Client: What should I make of the isoleucine on a helix of my target, where several binder side chains converge? The target is an ABM domain-containing protein from Nitrososphaerota, and the binder is a 73-residue minibinder.

Target: MNPDQLQWIVEFSIKRGKQAEFERLAKEISDIVRRSEPGARKYEWFLNKKENRCVVIESYDSSITGISHVNGEAIKRVFPEILKIAKITRFEVCGNPSQELVNQLADVDAIVYQFIGGFSR

Starting binder: GLEELRRRLREFEERHREAVERGDSEEAARIRREAERVFEEALKGAKKSSKGEHYKAMASSLARMRLVEEAAQ

This is the structural model for those sequences.
Amino acid sequence: MNPDQLQWIVEFSIKRGKQAEFERLAKEISDIVRRSEPGARKYEWFLNKKENRCVVIESYDSSITGISHVNGEAIKRVFPEILKIAKITRFEVCGNPSQELVNQLADVDAIVYQFIGGFSR
Amino acid sequence: GLEELRRRLREFEERHREAVERGDSEEAARIRREAERVFEEALKGAKKSSKGEHYKAMASSLARMRLVEEAAQ
């Protein structure tokens, strides 16, 4: 297994009436990540329409890849638009992120969870 | 600078591919670690405005190396 791999869990609460716009933005940012960030191994957005909430499951090969994502075109271009119509209610980083990545994620109050067991196929 | 880092990363990727092709996984990992050390040194000498591009170059290179390893399995 890749010991440097990180998994992020991000949750959004979406403003009332903005689900369709949120879905469009989620598809747009995902398309940019897919084309431009080969180290982003998972980038999946899951919507609970009834609760008006979205969970994003992300995986990056390393902290270097994660830092590149945070500072990349997808985040710079689309993320501000997402934040106009939604707010982050959960941000969790699973693995052993570098101190630099932790520092860059401080503004979103990211919480780090260390690996204690399990596997991935 | 950035162009020198990119040149060095291409050289590392070539050496890494050769190691993977001959089944030398220990050497492949060693090459990745050496590439990381070269990146850290390049980052220390980089202007603030160019550090984002340094990270992008390194992230792309590491991703390609891991894909090569996965394809060989």
């Amino acid at each position: 297994m890749n010991p440097d791999q990180l998994q992020w869990i991000v949750e959004f609460s979406i403003k009332r009436g903005k689900q369709a716009e949120f879905e469009r933005l989620a598809k747009e940012i995902s398309d940019i990540v897919r084309r431009s960030e080969p180290g982003a191994r998972k980038y999946e957005w899951f919507l609970n329409k009834k609760e008006n909430r979205c969970v994003v499951i992300e995986s990056y090969d390393s902290s270097i890849t994660g830092i590149s994502h945070v500072n990349g075109e997808a985040i710079k271009r689309v993320f501000p638009e997402i934040l106009k119509i939604a707010k982050i209610t959960r941000f969790e980083v699973c693995g052993n992120p570098s101190q630099e990545l932790v520092n860059q994620l401080a503004d979103v109050d990211a919480i780090v969870y260390q690996f204690i067991g399990g596997f991935s196929r | 600078g950035l162009e020198e880092l990119r040149r060095r990363l291409r050289e590392f990727e070539e050496r890494h591919r050769e190691a993977v092709e001959r089944g030398d996984s220990e050497e492949a990992a060693r090459i990745r670690r050496e590439a990381e050390r070269v990146f850290e040194e390049a980052l220390k000498g980089a202007k603030k405005s160019s550090k984002g591009e340094h990270y992008k170059a390194m992230a792309s290179s590491l991703a390609r190396m891991r894909l090569v390893e996965e394809a060989a399995q």

Consultant: That is the target's Ile64, contacted by Phe39 on the binder's second helix and by Tyr55, Met58, Ala59 and Leu62 on its third. Farther along, the third helix meets a polar patch that includes the target's Asp4, Arg41 and Asp61. All structures and outcomes here are computed, not measured.

Client: Binder Arg66 forms a salt bridge with the target's Asp4 and rests against Asp61. Is phenylalanine in its place predicted to improve, impair or maintain binding?

Consultant: It is predicted to improve it, so this mutant becomes the template for further substitutions. Phe66 lies against the target's Asn2 and Asp61, and binder Glu36 now reaches Ile64. A rigid ring may cover this surface better than a flexible, charged chain.

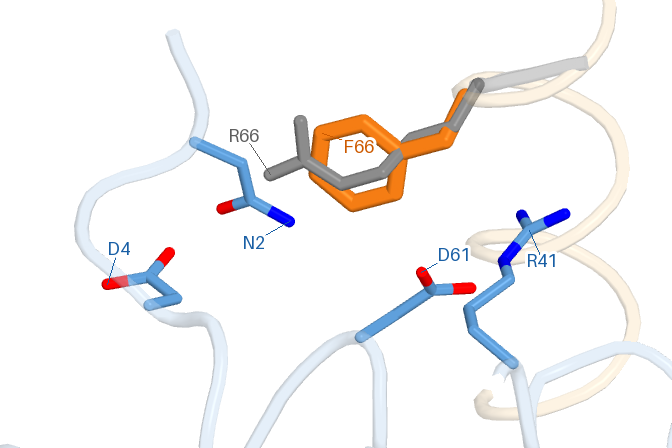
Phenylalanine (orange) in place of Arg66 (gray), with target Asn2, Asp4, Arg41 and Asp61 (blue). The close-ups each come from a single predicted structure, whose polar contacts are dashed; the discussion ignores those that don't recur across predictions.

Client: I'm considering ordering glutamine in place of Leu62, which touches the target's Ile64. Is that better or worse than the template?

Consultant: Far worse, by prediction, with no reliable docking. A polar amide probably suits Ile64's hydrocarbon surface poorly.

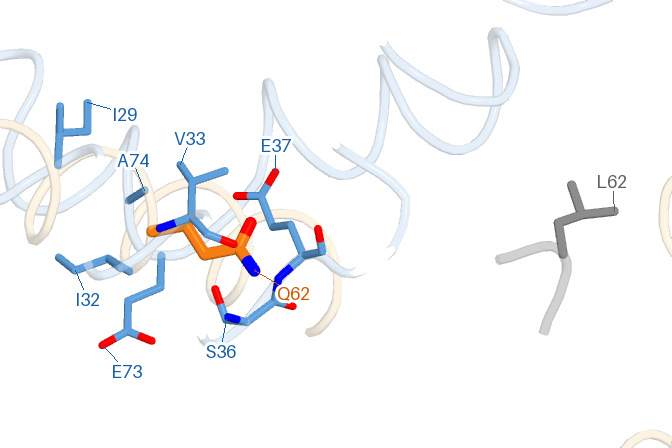
Glutamine in place of Leu62, overlaid on the template's pose, with target residues including Ile32, Val33 and Glu73.

Client: Suppose the template acquires isoleucine in place of Met58, methionine in place of Ala63 and arginine in place of Phe66. The old residues touch the target's Ile64, Pro38, and Asn2 and Asp61, respectively. Which way does predicted binding move?

Consultant: Steeply downward, as modelled, and the binder's placement becomes uncertain. Arginine undoes the earlier gain, but the three effects cannot be separated.

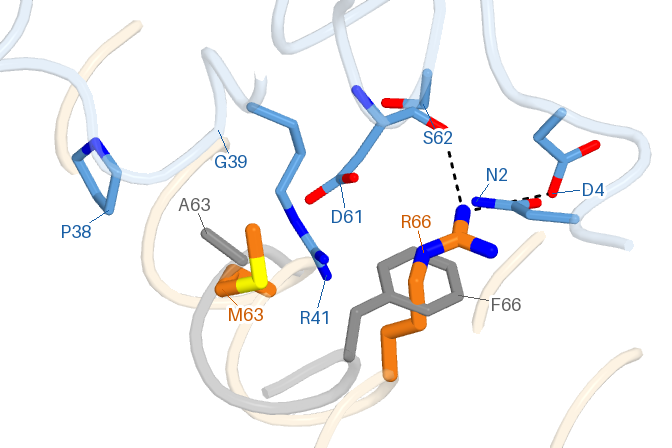
Arginine in place of Phe66 and methionine in place of Ala63, near target Asn2, Pro38 and Asp61.

Client: What is your estimate for just tyrosine in place of Met58, beside the target's Ile64?

Consultant: It is expected to impair binding severely, and no dependable pose emerges. Methionine can bend around a branched neighbor, whereas a stiff ring may not fit.

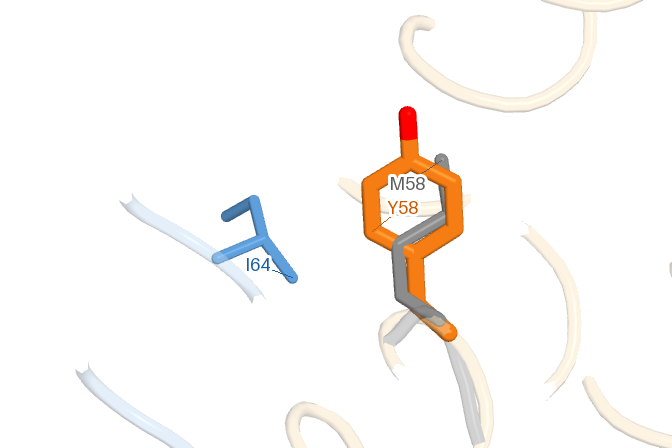
Tyrosine in place of Met58, beside target Ile64.

Client: Is phenylalanine in place of Leu62, against that same Ile64, worth ordering?

Consultant: Predicted binding is much worse, without a convincing complex. Phenylalanine is hydrophobic too, so I infer that size or shape also matters here.

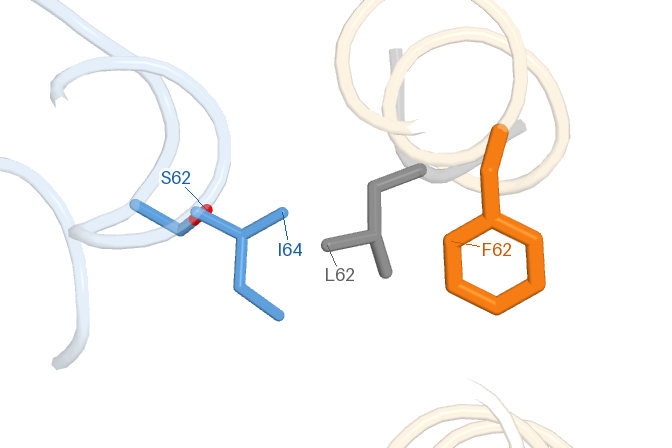
Phenylalanine in place of Leu62, overlaid on the template's pose, with target Ser62 and Ile64.

Client: And where does computed binding go with valine in place of Leu62 at that contact?

Consultant: Sharply downward, in the prediction. Val62 touches the target's Thr65 instead of Ile64, perhaps because it is too short. With polar, larger and smaller replacements all faring badly, leucine's particular fit seems important.

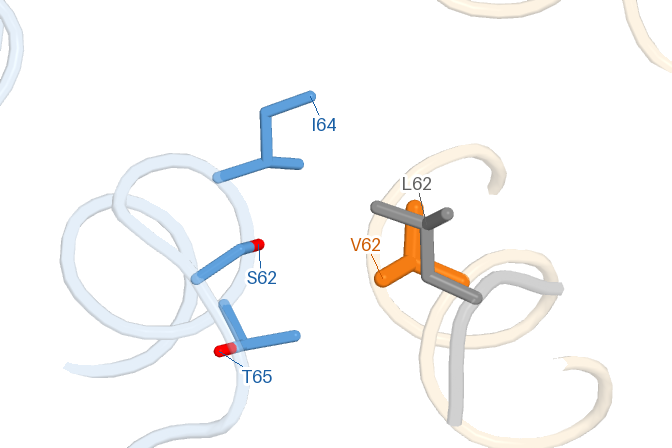
Valine in place of Leu62, with target Ser62, Ile64 and Thr65.

Client: Estimate a combination: leucine in place of Phe39, leucine in place of Phe66 and tyrosine in place of Leu67. Phe39 meets the target's Ile64, Phe66 its Asn2 and Asp61, and Leu67 its Arg41.

Consultant: It is predicted to impair binding greatly, leaving the docking unresolved. Losing two rings could loosen both patches, though no single substitution can be blamed.

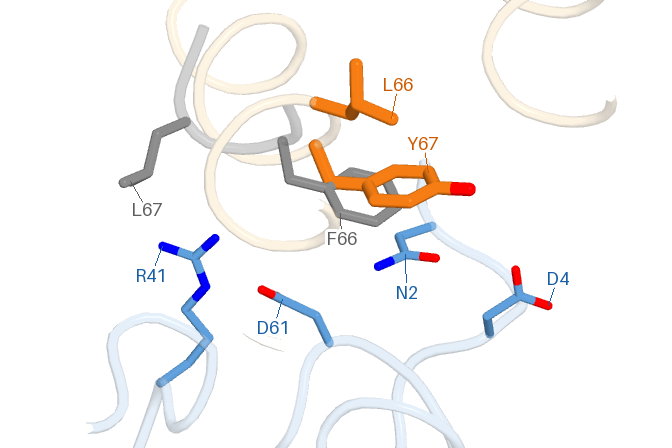
Tyrosine in place of Leu67 and leucine in place of Phe66, overlaid on the template's pose, near target Asn2, Arg41 and Asp61.

Client: Tyr55 lies across the target's Ile64 and Ile67. Is glutamate in its place expected to bind better or worse?

Consultant: Far worse, I expect, and it has no trustworthy pose. Trading a broad ring for a charge beside those isoleucines probably sacrifices hydrophobic packing.

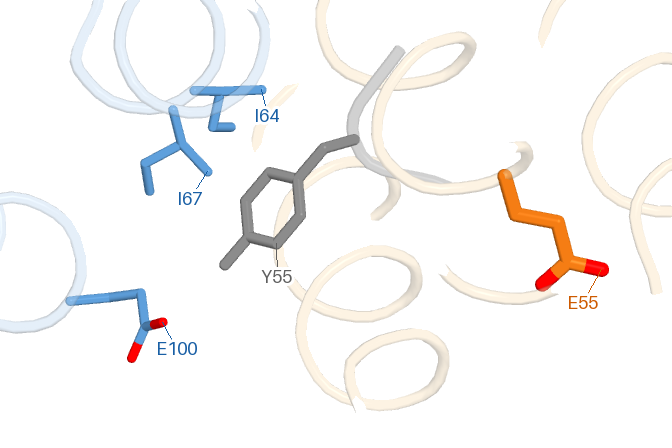
Glutamate in place of Tyr55, overlaid on the template's pose, with target Ile64, Ile67 and Glu100.

Client: Imagine glutamine in place of Lys56, which only grazes the target's Ser68. Which direction then?

Consultant: Downward, by prediction. Gln56 also just brushes Ser68, and binder Tyr55 gains contact with that serine. These contacts don't explain the decline.

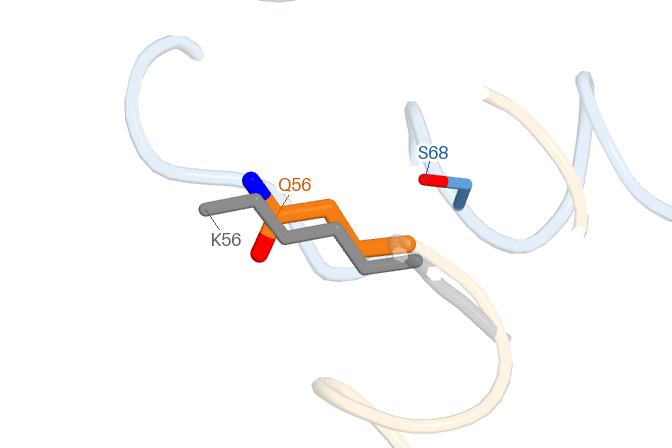
Glutamine in place of Lys56, near target Ser68.

Client: How do you rate arginine in place of Leu67, which leans on the target's Arg41?

Consultant: It is predicted to improve binding greatly, and this mutant is the new template. Arg67 only skims the target's Pro38 and Arg41, while Tyr55 picks up Ser68, as it does in the poorer Gln56 mutant. A long polar chain may suit this charged edge better than leucine, but the contacts hardly account for so large a gain.

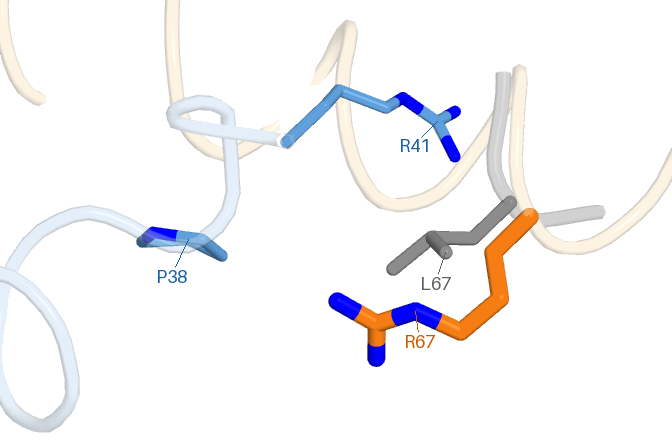
Arginine in place of Leu67, with target Pro38 and Arg41.

Client: Should I order isoleucine in place of Phe39, which sits against the target's Ile64?

Consultant: It is predicted to bind far worse, with no settled placement. Isoleucine may lack the reach and flat face needed to meet the target from the second helix.

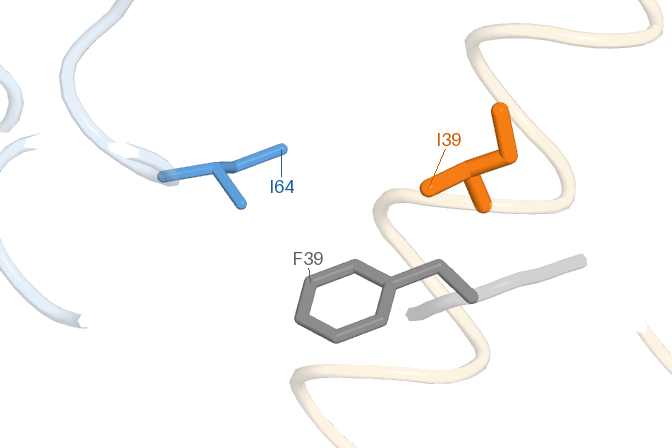
Isoleucine in place of Phe39, overlaid on the template's pose, with target Ile64.

Client: If the template takes lysine in place of Arg67, with its light touch on the target's Pro38 and Arg41, how does modelled binding move?

Consultant: Downward, according to the prediction. Lys67 brushes only Arg41, although the backbone of binder Ala63 gains a hydrogen bond to that residue. The charge is unchanged, so arginine's length or flat guanidinium group may be what counts.

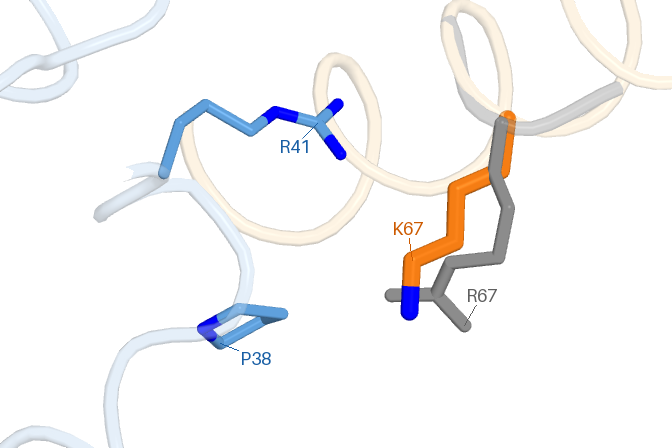
Lysine in place of Arg67, with target Pro38 and Arg41.

Client: Now estimate arginine in place of Gly23, proline in place of Gly52 and alanine in place of Val68. None of the old residues has a lasting target contact.

Consultant: Together they are expected to improve binding, and all three enter the template. Pro52 meets the target's Asn71, while Arg23, in a loop, and Ala68 make no consistent contact. Proline might also steady the start of the third helix, but its share of the gain is unknown. In this template, Arg67 lies against the target's Arg41 and forms a salt bridge with Asp61.

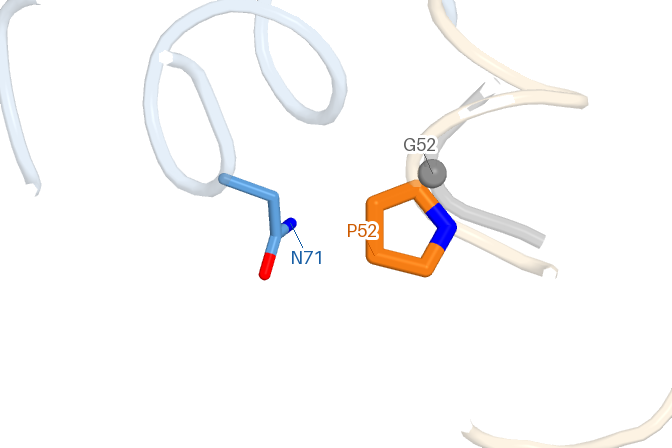
Proline in place of Gly52, with target Asn71.

Client: Another candidate has glutamine in place of Phe39, serine in place of Phe66 and tyrosine in place of Arg67. Those positions currently meet the target's Ile64, its Asn2 and Asp61, and its Arg41 and Asp61, respectively. Better or worse?

Consultant: Much worse in the prediction, which cannot place the binder with confidence. Both phenylalanine rings and a salt bridge go at once, and any of those losses could contribute.

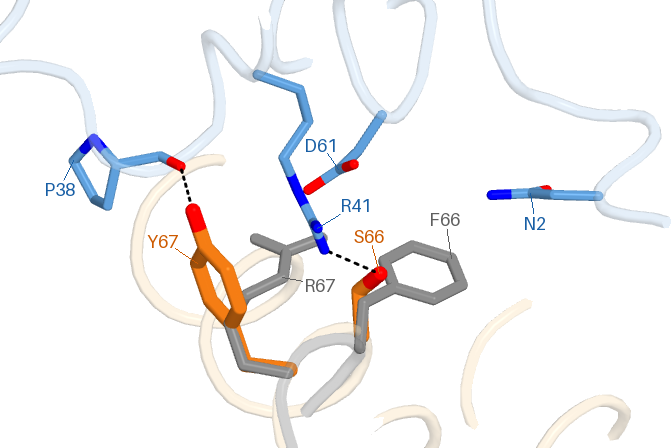
Tyrosine in place of Arg67 and serine in place of Phe66, near target Asn2, Pro38, Arg41 and Asp61.

Client: Suppose we have glutamine in place of Phe39, serine in place of Tyr55 and asparagine in place of Phe66. Phe39 touches the target's Ile64, Tyr55 its Ile64, Ile67 and Ser68, and Phe66 its Asn2 and Asp61. Which way?

Consultant: Far downward, as computed, with no credible docking. Smaller polar side chains presumably cannot replace that much aromatic surface, though their separate effects are unknown.

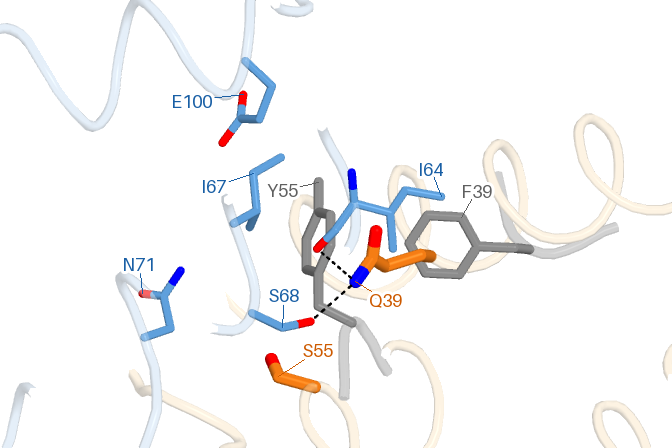
Serine in place of Tyr55 and glutamine in place of Phe39, near target Ile64, Ile67 and Ser68.

Client: What does arginine in place of Phe66 do on its own, at that contact with the target's Asn2 and Asp61?

Consultant: It is predicted to impair binding severely. Yet Arg66 hydrogen-bonds to Asn2, forms a salt bridge with Asp4 and still touches Asp61. Exposed polar bonds compete with water, so they may be worth less than the ring's packing. The first mutant points the same way.

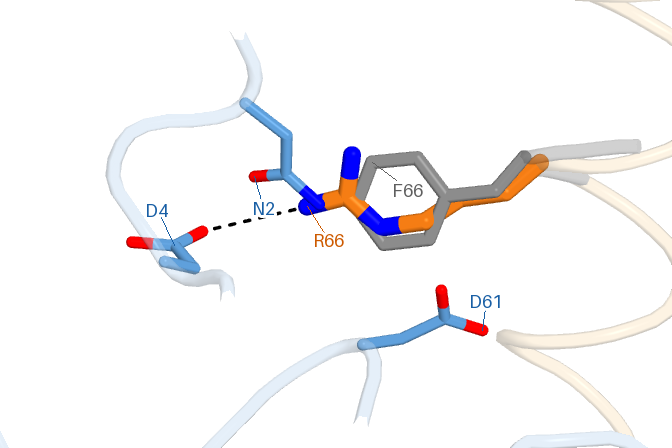
Arginine in place of Phe66, with target Asn2, Asp4 and Asp61.

Client: Would you order isoleucine in place of each of Ala59, Ala63 and Glu70? They touch the target's Thr65, Pro38 and Arg41, respectively, with Glu70 forming a salt bridge.

Consultant: Predicted binding is far worse, and the pose is uncertain. Bulk at the alanine positions could hold the helix off the target, and the salt bridge is lost, but this mutant can't distinguish those causes.

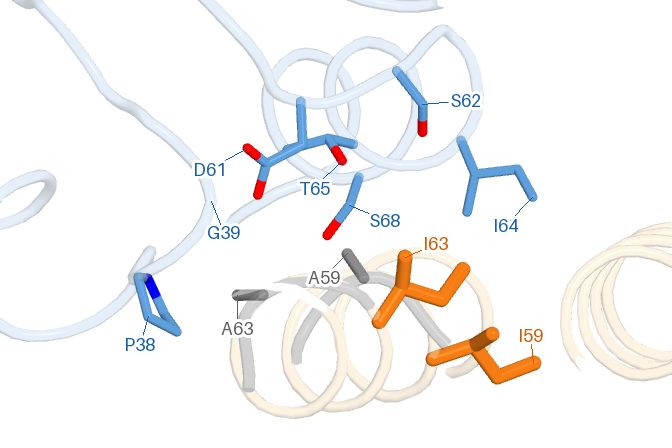
Isoleucine in place of Ala59 and Ala63, overlaid on the template's pose, near target Pro38, Ile64 and Thr65.

Client: Which design comes out best overall?

Consultant: The template carrying Arg23, Pro52, Phe66, Arg67 and Ala68. It is predicted to bind far better than the start, with a confidently modelled interface.

Final binder: GLEELRRRLREFEERHREAVERRDSEEAARIRREAERVFEEALKGAKKSSKPEHYKAMASSLARMFRAEEAAQ

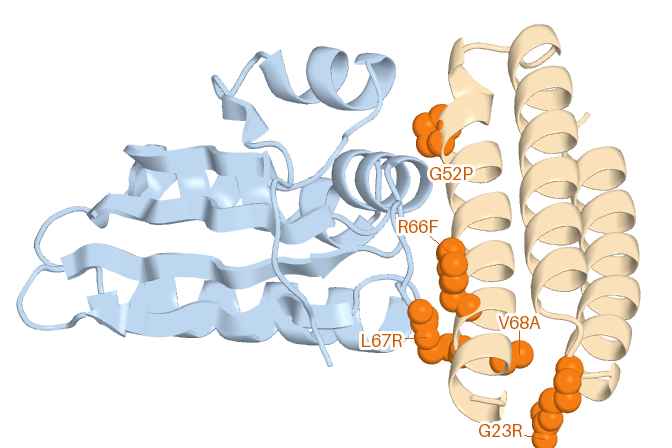
The final complex, with the target pale blue, the binder pale orange and side chains that differ from the start as orange spheres.

Client: So what does this target want from a binder?

Consultant: The predictions favor a closely fitted hydrophobic cluster around the target's Ile64: binder Phe39, Tyr55, Met58 and Leu62. Avoid polar replacements there, and don't assume another hydrophobic shape will do.

At the polar patch, they favor phenylalanine over arginine at binder position 66, against the target's Asn2 and Asp61. Position 67 does better with arginine than with leucine or lysine, and position 56 with lysine than with glutamine.

Pro52 by the target's Asn71, small Ala59 and Ala63 by its Thr65 and Pro38, and Glu70 paired with its Arg41 are worth keeping, though the evidence comes only from combined substitutions. Above all, the predictions favor preserving well-fitted packing, even where a replacement offers extra hydrogen bonds or salt bridges.